Side-chain swaps in a minibinder against ALS2 C-terminal-like protein

The starting design is a 72-residue minibinder that lays two helices against ALS2 C-terminal-like protein, from Amniota. All structures here are models, and any gain, loss or preservation of binding is computed rather than measured.

Target sequence: MAAMPPLSLICRGLLQVALQRKGQALEEAEDAETRDLQVHGLVLPLVLPSFYSELFTLYLLLHEREDSLYSQGIISLSLFPDTKLLEFLDVQKHLWPLKDLTLTTNQRYSLVRDKCFLSATECLQKMITTVDPREKLEVLERTYGEIEATVSRVLGQEYKLPMDDLLPLLIYVVSRARIQHLGAEIHLIRDMMDPIHTGGLYDFLLTALESCYEHIQKEDMRLDRLPRRWDLREPW

Starting binder sequence: MSKKERRDLYLKKSIKIFTKEFKEYYKRKGKLSKKNRKYVKSDFKVLKRNFKPYEKDKRVKKFLKEIEKLVK

A model of the two together, with the target as the first chain:
């Protein structure tokens, strides 16, 4: 595959074409701050709805191999019962939402009925229901908030998740949300993200998500390396 | 998957991404106005805060020093 120009340049070219179709011209900005405001505040809202399908298809093609490996990892992780997945990810026990699941209950009953971090999982799934990268980032922030809220309820106090606690929980939530083309989503969001978020909360959350996405692709997260479901573990 | 493995991957990924973003941002802005310098210094404060748990890591020390040079 040939080397690609920076995707931001491709996207700016597509934006200019779309504006010409709508009878508008992109004005030359005096400085980068004004140009960023024009792109993210004025131009992107006009263009993304018109070209999203074509643009997202480009990201699908660019990240096809990575998304395939990720899909294999997701399938493997989906085979774990909830508490076994938390154990596999080495999530600290005090962060487990034990009211609905327990290693000490009998066990079958709880596992059948409830899923850990369901609110965060349902929230993350909403990422694909919008074409707007700003709204996708809001979904990611809300997903983070739902994870913290769940942990805070378990601990009975407000708990701010350090990155080392967030990463395994985010892998858990991603494995349950099963977003089909997460690589395409992440890279589209990053390319369209307003530079004002550089080094800020959204940038850190998106980077954490990308790190989790890469982890799920690793060989030891795929079928040959994972324990089989409960029937390989005893006692009951 | 160990805590150390997740941390190592996150640090490698985040340092690569943030270094690229800060360099591209400064290459494209040219000279910074007084207002833009204020925003950039605020962004750097957030970056330092988020990396504080890892401040003893040699990669993080080098990375933060490099970004500090860009924002001055």
């Amino acid at each position: 595959m040939a080397a690609m120009p920076p995707l931001s340049l491709i996207c700016r070219g597509l934006l200019q074409v779309a504006l010409q179709r709508k009878g508008q011209a992109l004005e030359e900005a005096e400085d980068a701050e004004t140009r960023d405001l024009q792109v993210h505040g004025l131009v992107l809202p006009l263009v993304l709805p018109s070209f999203y399908s074509e643009l997202f298809t480009l990201y699908l093609l660019l990240h096809e191999r990575e998304d395939s490996l990720y899909s294999q990892g997701i399938i493997s992780l989906s085979l774990f019962p909830d508490t076994k997945l938390l154990e596999f990810l080495d999530v600290q026990k005090h962060l487990w939402p034990l009211k609905d699941l327990t290693l000490t209950t009998n066990q079958r009953y709880s596992l059948v009925r409830d899923k850990c971090f369901l609110s965060a999982t349902e929230c993350l799934q909403k990422m694909i229901t919008t074409v707007d990268p700003r709204e996708k980032l809001e979904v990611l922030e809300r997903t983070y908030g739902e994870i913290e809220a769940t942990v805070s309820r378990v601990l009975g106090q407000e708990y701010k998740l350090p990155m080392d606690d967030l990463l395994p929980l985010l892998i858990y939530v991603v494995s349950r949300a099963r977003i089909q083309h997460l690589g395409a989503e992440i890279h589209l969001i990053r390319d369209m993200m307003d530079p004002i978020h550089t080094g800020g909360l959204y940038d850190f959350l998106l980077t954490a998500l990308e790190s989790c996405y890469e982890h799920i692709q690793k060989e030891d997260m795929r079928l040959d390396r994972l324990p089989r479901r409960w029937d390989l573990r005893e006692p009951w | 998957m160990s805590k150390k493995e997740r941390r190592d991957l996150y640090l490698k990924k985040s340092i690569k991404i943030f270094t690229k973003e800060f360099k591209e941002y400064y290459k494209r802005k040219g000279k910074l106005s007084k207002k833009n310098r204020k925003y950039v210094k605020s962004d750097f404060k957030v970056l330092k805060r988020n990396f504080k748990p890892y401040e003893k890591d040699k990669r993080v020390k080098k990375f933060l020093k490099e970004i500090e040079k860009l924002v001055k």

The binder's first helix supplies most of the contacts. Its Arg7 and Lys13 pair with acidic target residues, while Tyr10, Phe18 and Phe22 rest against the target's helices and an adjoining loop. From the second helix, Leu47, Asn50 and Phe51 gather around the target's Phe204. Throughout, residues numbered above 72 belong to the target, and lower numbers belong to the binder unless stated otherwise. Each trial is made on the running best and compared with it.

The first trial, K13E, ranks far worse. Lys13, on the first helix, forms salt bridges with the target's Glu210 and Glu214. Glutamate gives these up and puts a negative charge beside Glu214, and the binder shifts its pose. Turning attraction into repulsion is the likely cause.

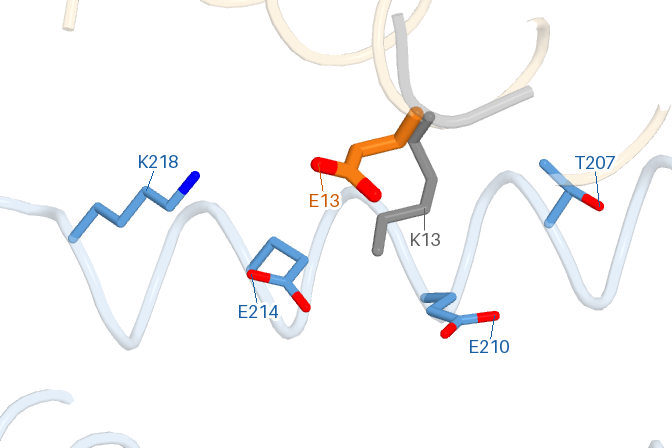
K13E is shown with target residues Glu210 and Glu214, with the old side chain in gray, the new one in orange and the target's residues in blue. The close-ups each come from a single predicted structure, whose polar contacts are dashed; the discussion ignores those that don't recur across predictions.

With K29L + S33N, computed binding goes down. Both positions lie in the loop between the helices, where the original residues only graze the target's Ala32 and Glu33. Neither replacement keeps a steady contact, and Asn36 loses touch with the target's Glu33. Such marginal contacts explain little of the decline.

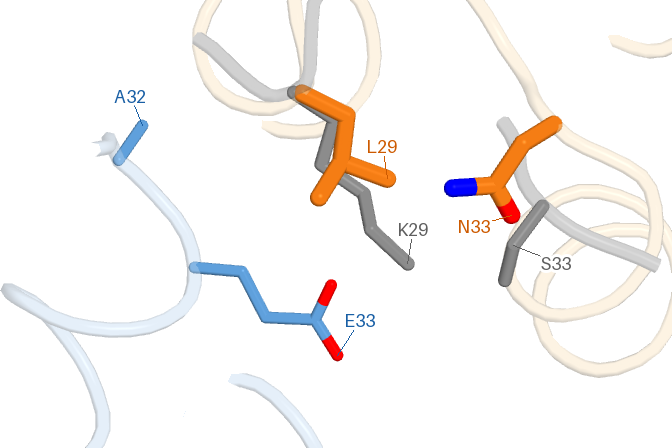
K29L + S33N is shown near the target's Ala32 and Glu33.

K3R + D43R ranks better and becomes the running best. On the first helix, Lys3 lies against Asp164; arginine keeps that contact, reaches Gln92 and adds a salt bridge to Asp165. On the second, Asp43 hardly meets the target's loop, whereas arginine donates a hydrogen bond to the Ile196 backbone and rests on Gly199. Tyr39 also engages Ile196. This trial alone cannot apportion the gain.

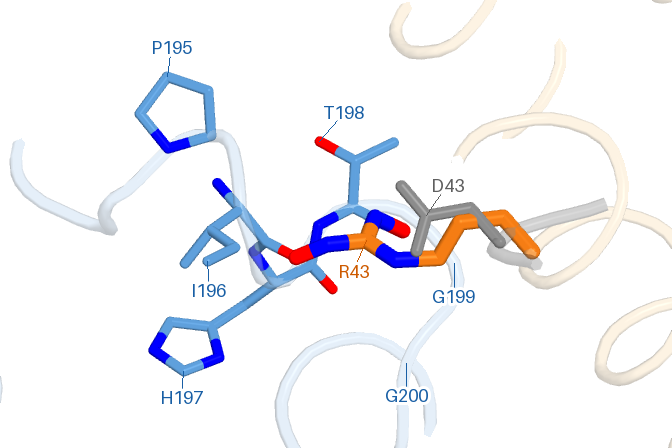
D43R is shown beside the target loop, including Ile196 and Gly199.

Predicted binding is weaker with L9E. Leu9, on the first helix, lies against Glu214 and His215. Glutamate trades those contacts for a salt bridge to Lys218, which apparently does not repay the lost nonpolar packing. The swap is dropped.

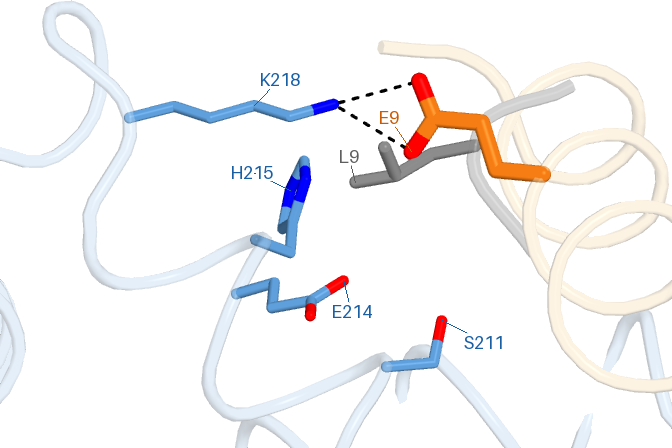
L9E is shown with target residues Glu214, His215 and Lys218.

R7Y is predicted to be very harmful. The salt bridge from Arg7 to Asp164 disappears, and tyrosine merely brushes Asp164 and Leu167. A neutral ring seems a poor substitute for a long, positive side chain at this acidic site.

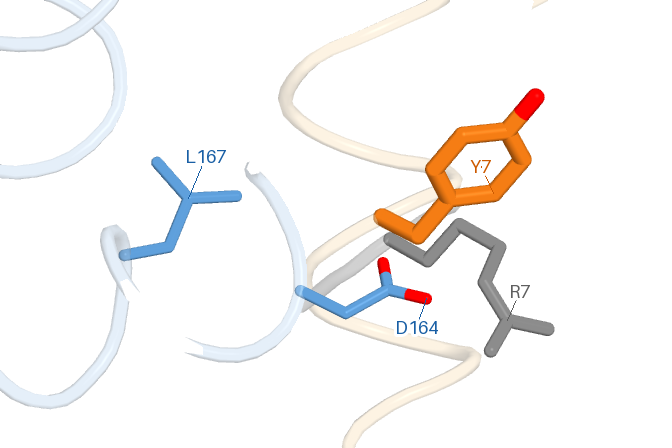
R7Y is shown with target residues Asp164 and Leu167.

The variant E5D + E21P is expected to be a much weaker binder. Aspartate at position 5 withdraws from the like charge of Asp220. Proline at position 21 touches Thr198 but gives up the salt bridge from Glu21 to Arg190. Proline also lacks the backbone hydrogen that a helix needs, making it the likelier culprit, though the swaps are not tested separately.

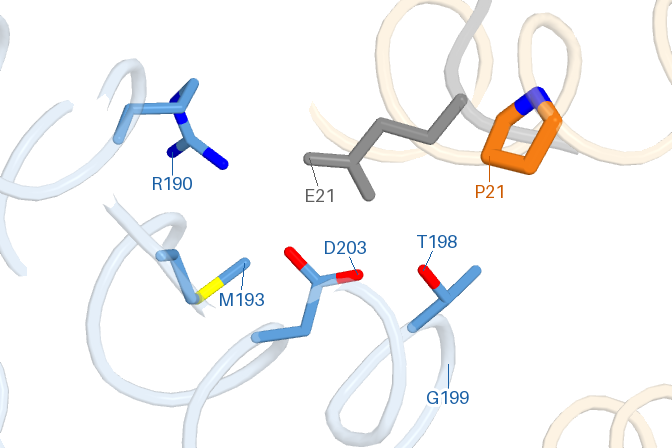
E21P is shown with target residues including Arg190, Thr198 and Asp203.

Y39A is predicted to be harmless, leaving the running best unchanged. Tyr39, on the second helix, lies against Ile196 and hydrogen-bonds to its backbone, while alanine makes no lasting contact. Either the tyrosine contributes little, or new contacts from Arg28 and Lys29 to the target's Asp36 and Glu33 compensate.

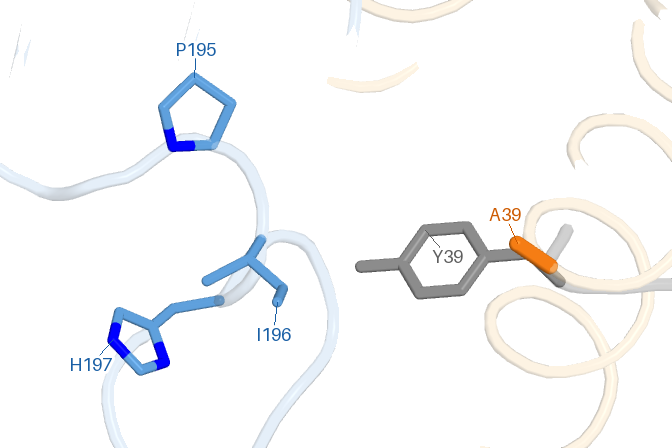
Y39A is shown with target residues Pro195, Ile196 and His197.

The reversal R3K leaves computed binding about level. Lysine stays against Asp164 but loses Gln92 and the salt bridge to Asp165. Since this variant is simply the starting design with D43R, the earlier gain appears to come mainly from position 43. Arg3 stays in the running best.

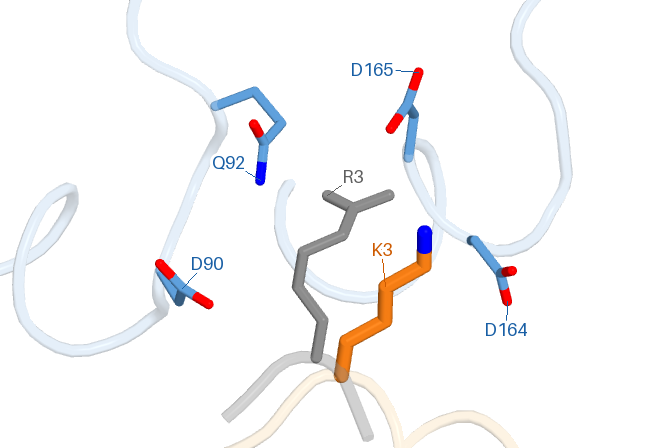
R3K is shown with target residues Asp90, Gln92, Asp164 and Asp165.

V46H also ranks about the same and is not kept. Val46, on the second helix, only skims Gly199, while the larger histidine reaches Gly200 and Phe204. The added contact brings no evident benefit.

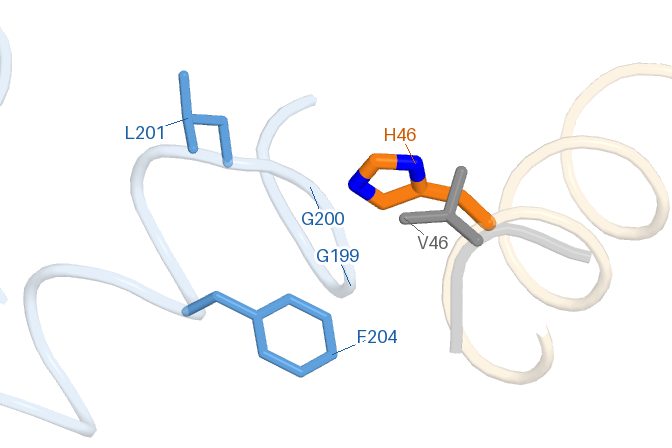
V46H is shown with target residues Gly199, Gly200 and Phe204.

Computed binding falls sharply with F18H + E21Q. Phe18 spreads across Asp203, Phe204 and Thr207; histidine keeps only Asp203, to which it hydrogen-bonds. Glutamine at position 21 relieves a like-charge approach to Asp203 but forfeits the salt bridge to Arg190. Lost packing, lost charge pairing or both could be responsible.

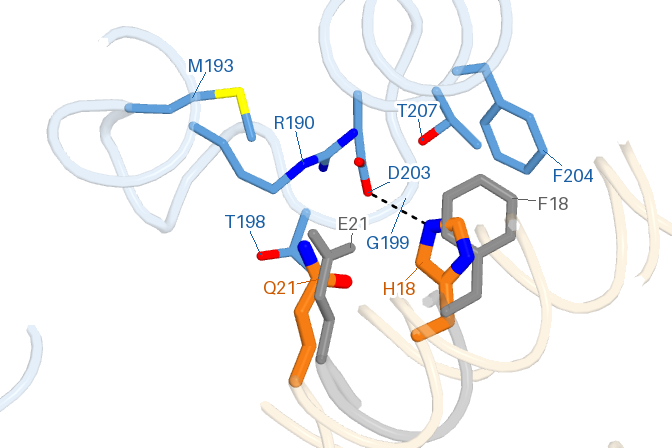
F18H + E21Q is shown with target residues including Arg190, Asp203, Phe204 and Thr207.

R28N + F51L ranks worse. Arg28, at the end of the first helix, has only a faint contact with Pro195, and asparagine has no steady one. Leucine at position 51 still meets Phe204, as phenylalanine does. The smaller side chain may fit less snugly, but the contacts give no clear explanation.

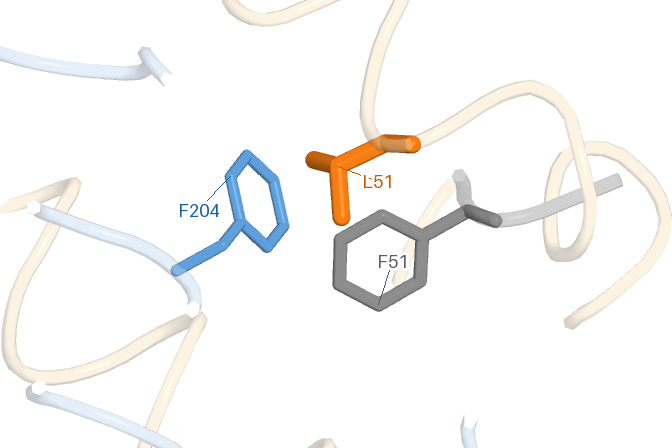
F51L is shown with the target's Phe204.

E5Q + Y10H is predicted to be harmful. Glutamine removes the negative charge near Asp220 and makes no stable contact. Histidine retains the neighbors of Tyr10, namely Met163, Leu167, Ala208 and Ser211, and adds a touch on Thr207 and a hydrogen bond to Ser211. These changes look benign, but the largely nonpolar site may prefer the bigger, less polar tyrosine ring.

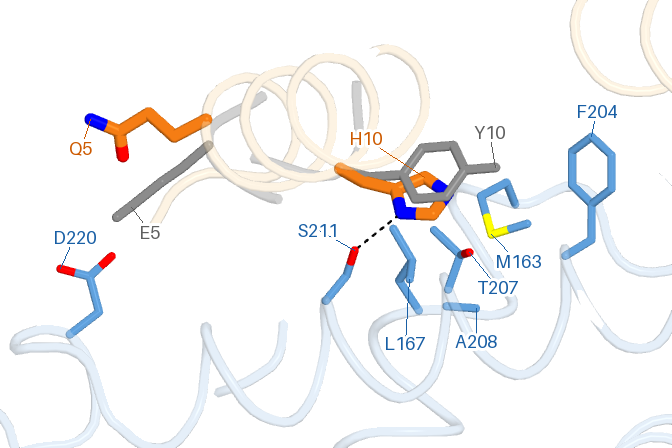
E5Q + Y10H is shown with target residues including Met163, Leu167, Ser211 and Asp220.

With R3K + L47K, predicted binding is far weaker. Lys3 again loses the bridge to Asp165, a change that made little difference alone, so suspicion falls on L47K. Leu47 rests against the ring of Phe204, whereas lysine leaves it and only just reaches Asp203. A charged side chain probably disrupts this hydrophobic cluster.

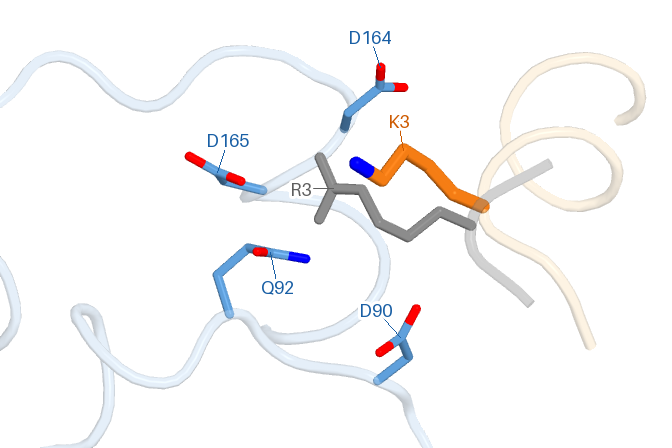
R3K is shown with target residues including Gln92, Asp164 and Asp165.

Y10Q + K13N ranks far worse. Glutamine keeps most of the neighbors of Tyr10 and hydrogen-bonds to Ser211, but offers no ring. Asparagine replaces the salt bridges of Lys13 with hydrogen bonds to Ser211 and Glu214. The neutral bonds apparently cannot make up for what is removed, though the share of each swap is unknown.

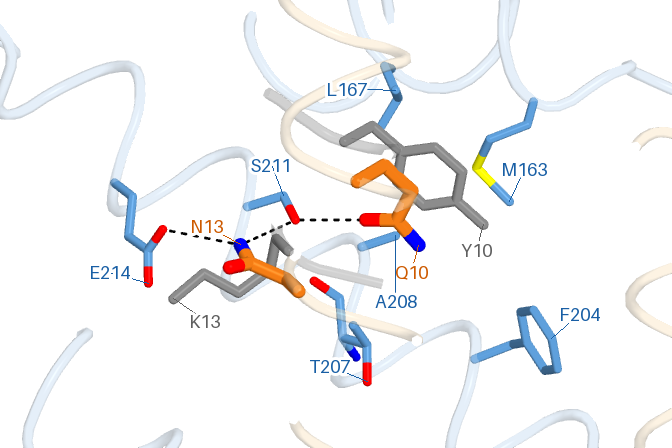
Y10Q + K13N is shown with target residues including Met163, Leu167, Ser211 and Glu214.

F22N + Y54H is expected to give a much weaker binder. Phe22 covers Thr198 and Gly199, while asparagine scarcely reaches Thr198. Tyr54, in a loop after the second helix, hydrogen-bonds to Asp164, and histidine holds no contact there. Both replacements are shorter and may simply fail to span the gap.

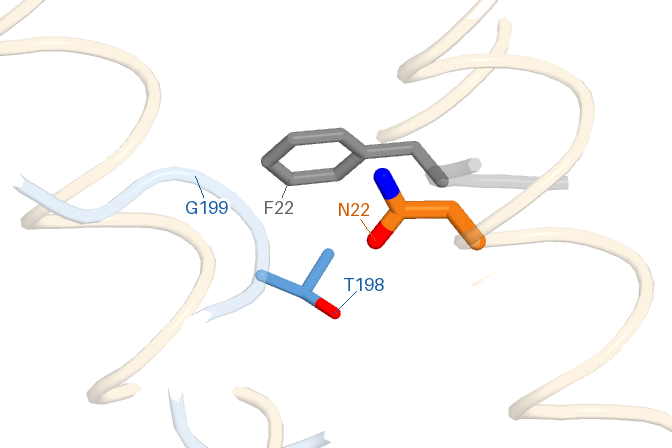
F22N is shown with target residues Thr198 and Gly199.

Computed binding goes up with R43N, which joins the running best. Arg43 bonds to the backbone of Ile196; asparagine bonds to the backbones of both Ile196 and Thr198 and nestles against Gly199 and Gly200. Asn36 and Val40 settle onto Ile196, and Arg28 pairs with the target's Asp36, although Phe18 loses Phe204. Unlike the original aspartate, both arginine and asparagine can donate hydrogen bonds, and the compact amide seems to fit this loop more closely.

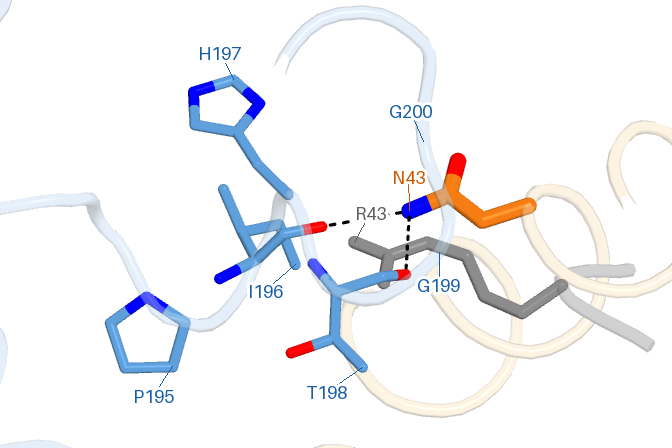
R43N is shown with target residues including Ile196, Thr198, Gly199 and Gly200.

R7K + K13Y ranks far worse. Lysine at position 7 keeps the positive charge but makes only fleeting contact with Asp164. Tyrosine at position 13 lies against Glu210 and Glu214 and hydrogen-bonds to Glu210, without any charge pairing. Both positions lose their salt bridges, and either loss could account for the fall.

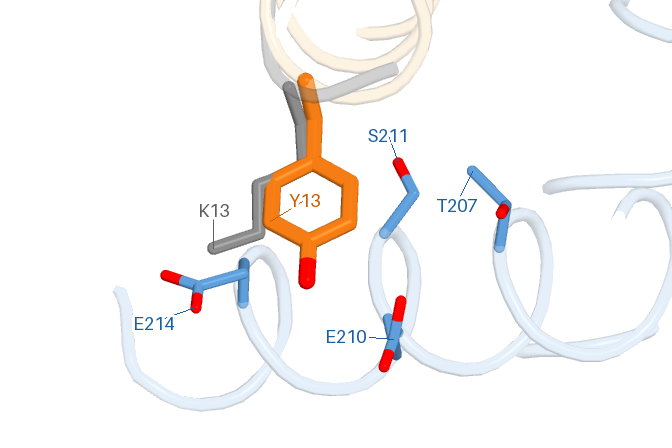
K13Y is shown with target residues including Glu210 and Glu214.

The best design overall carries K3R + D43N relative to the start, with position 43 reached by way of arginine. It ranks far better than the starting design, and its interface is predicted with confidence.

Final binder sequence: MSRKERRDLYLKKSIKIFTKEFKEYYKRKGKLSKKNRKYVKSNFKVLKRNFKPYEKDKRVKKFLKEIEKLVK

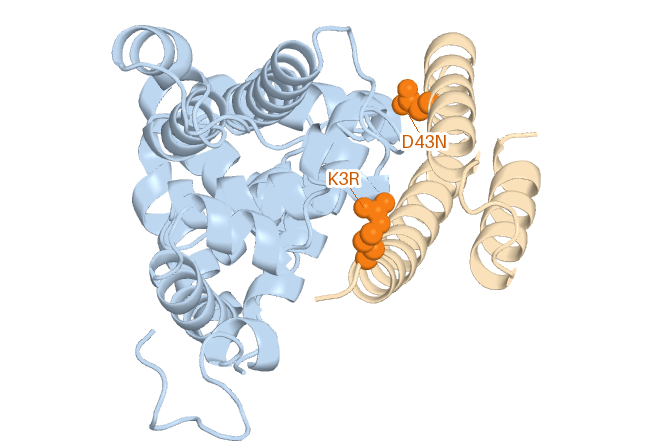
The final complex is shown with the target in pale blue, the binder in pale orange and the side chains that differ from the start as orange spheres.

The predictions favor a binder that meets this target's acidic patches with long, positive side chains: arginine at position 7 for Asp164, and lysine at position 13 for Glu210 and Glu214. They favor leucine at position 9 against Glu214 and His215, and a hydrophobic residue such as Leu47 near Phe204. Tyr10, Phe18, Glu21, Phe22, Phe51 and Tyr54 also appear worth keeping, although each was changed only alongside another swap. The clearest gain lies at position 43, where a compact hydrogen-bond donor engages the backbone of the loop from Ile196 to Gly200. Positions 3, 39 and 46 tolerate the swaps tried. The predictions argue against negative charge facing Glu214, proline within the first helix, and trading salt bridges or aromatic packing for smaller polar groups, even when these add a hydrogen bond.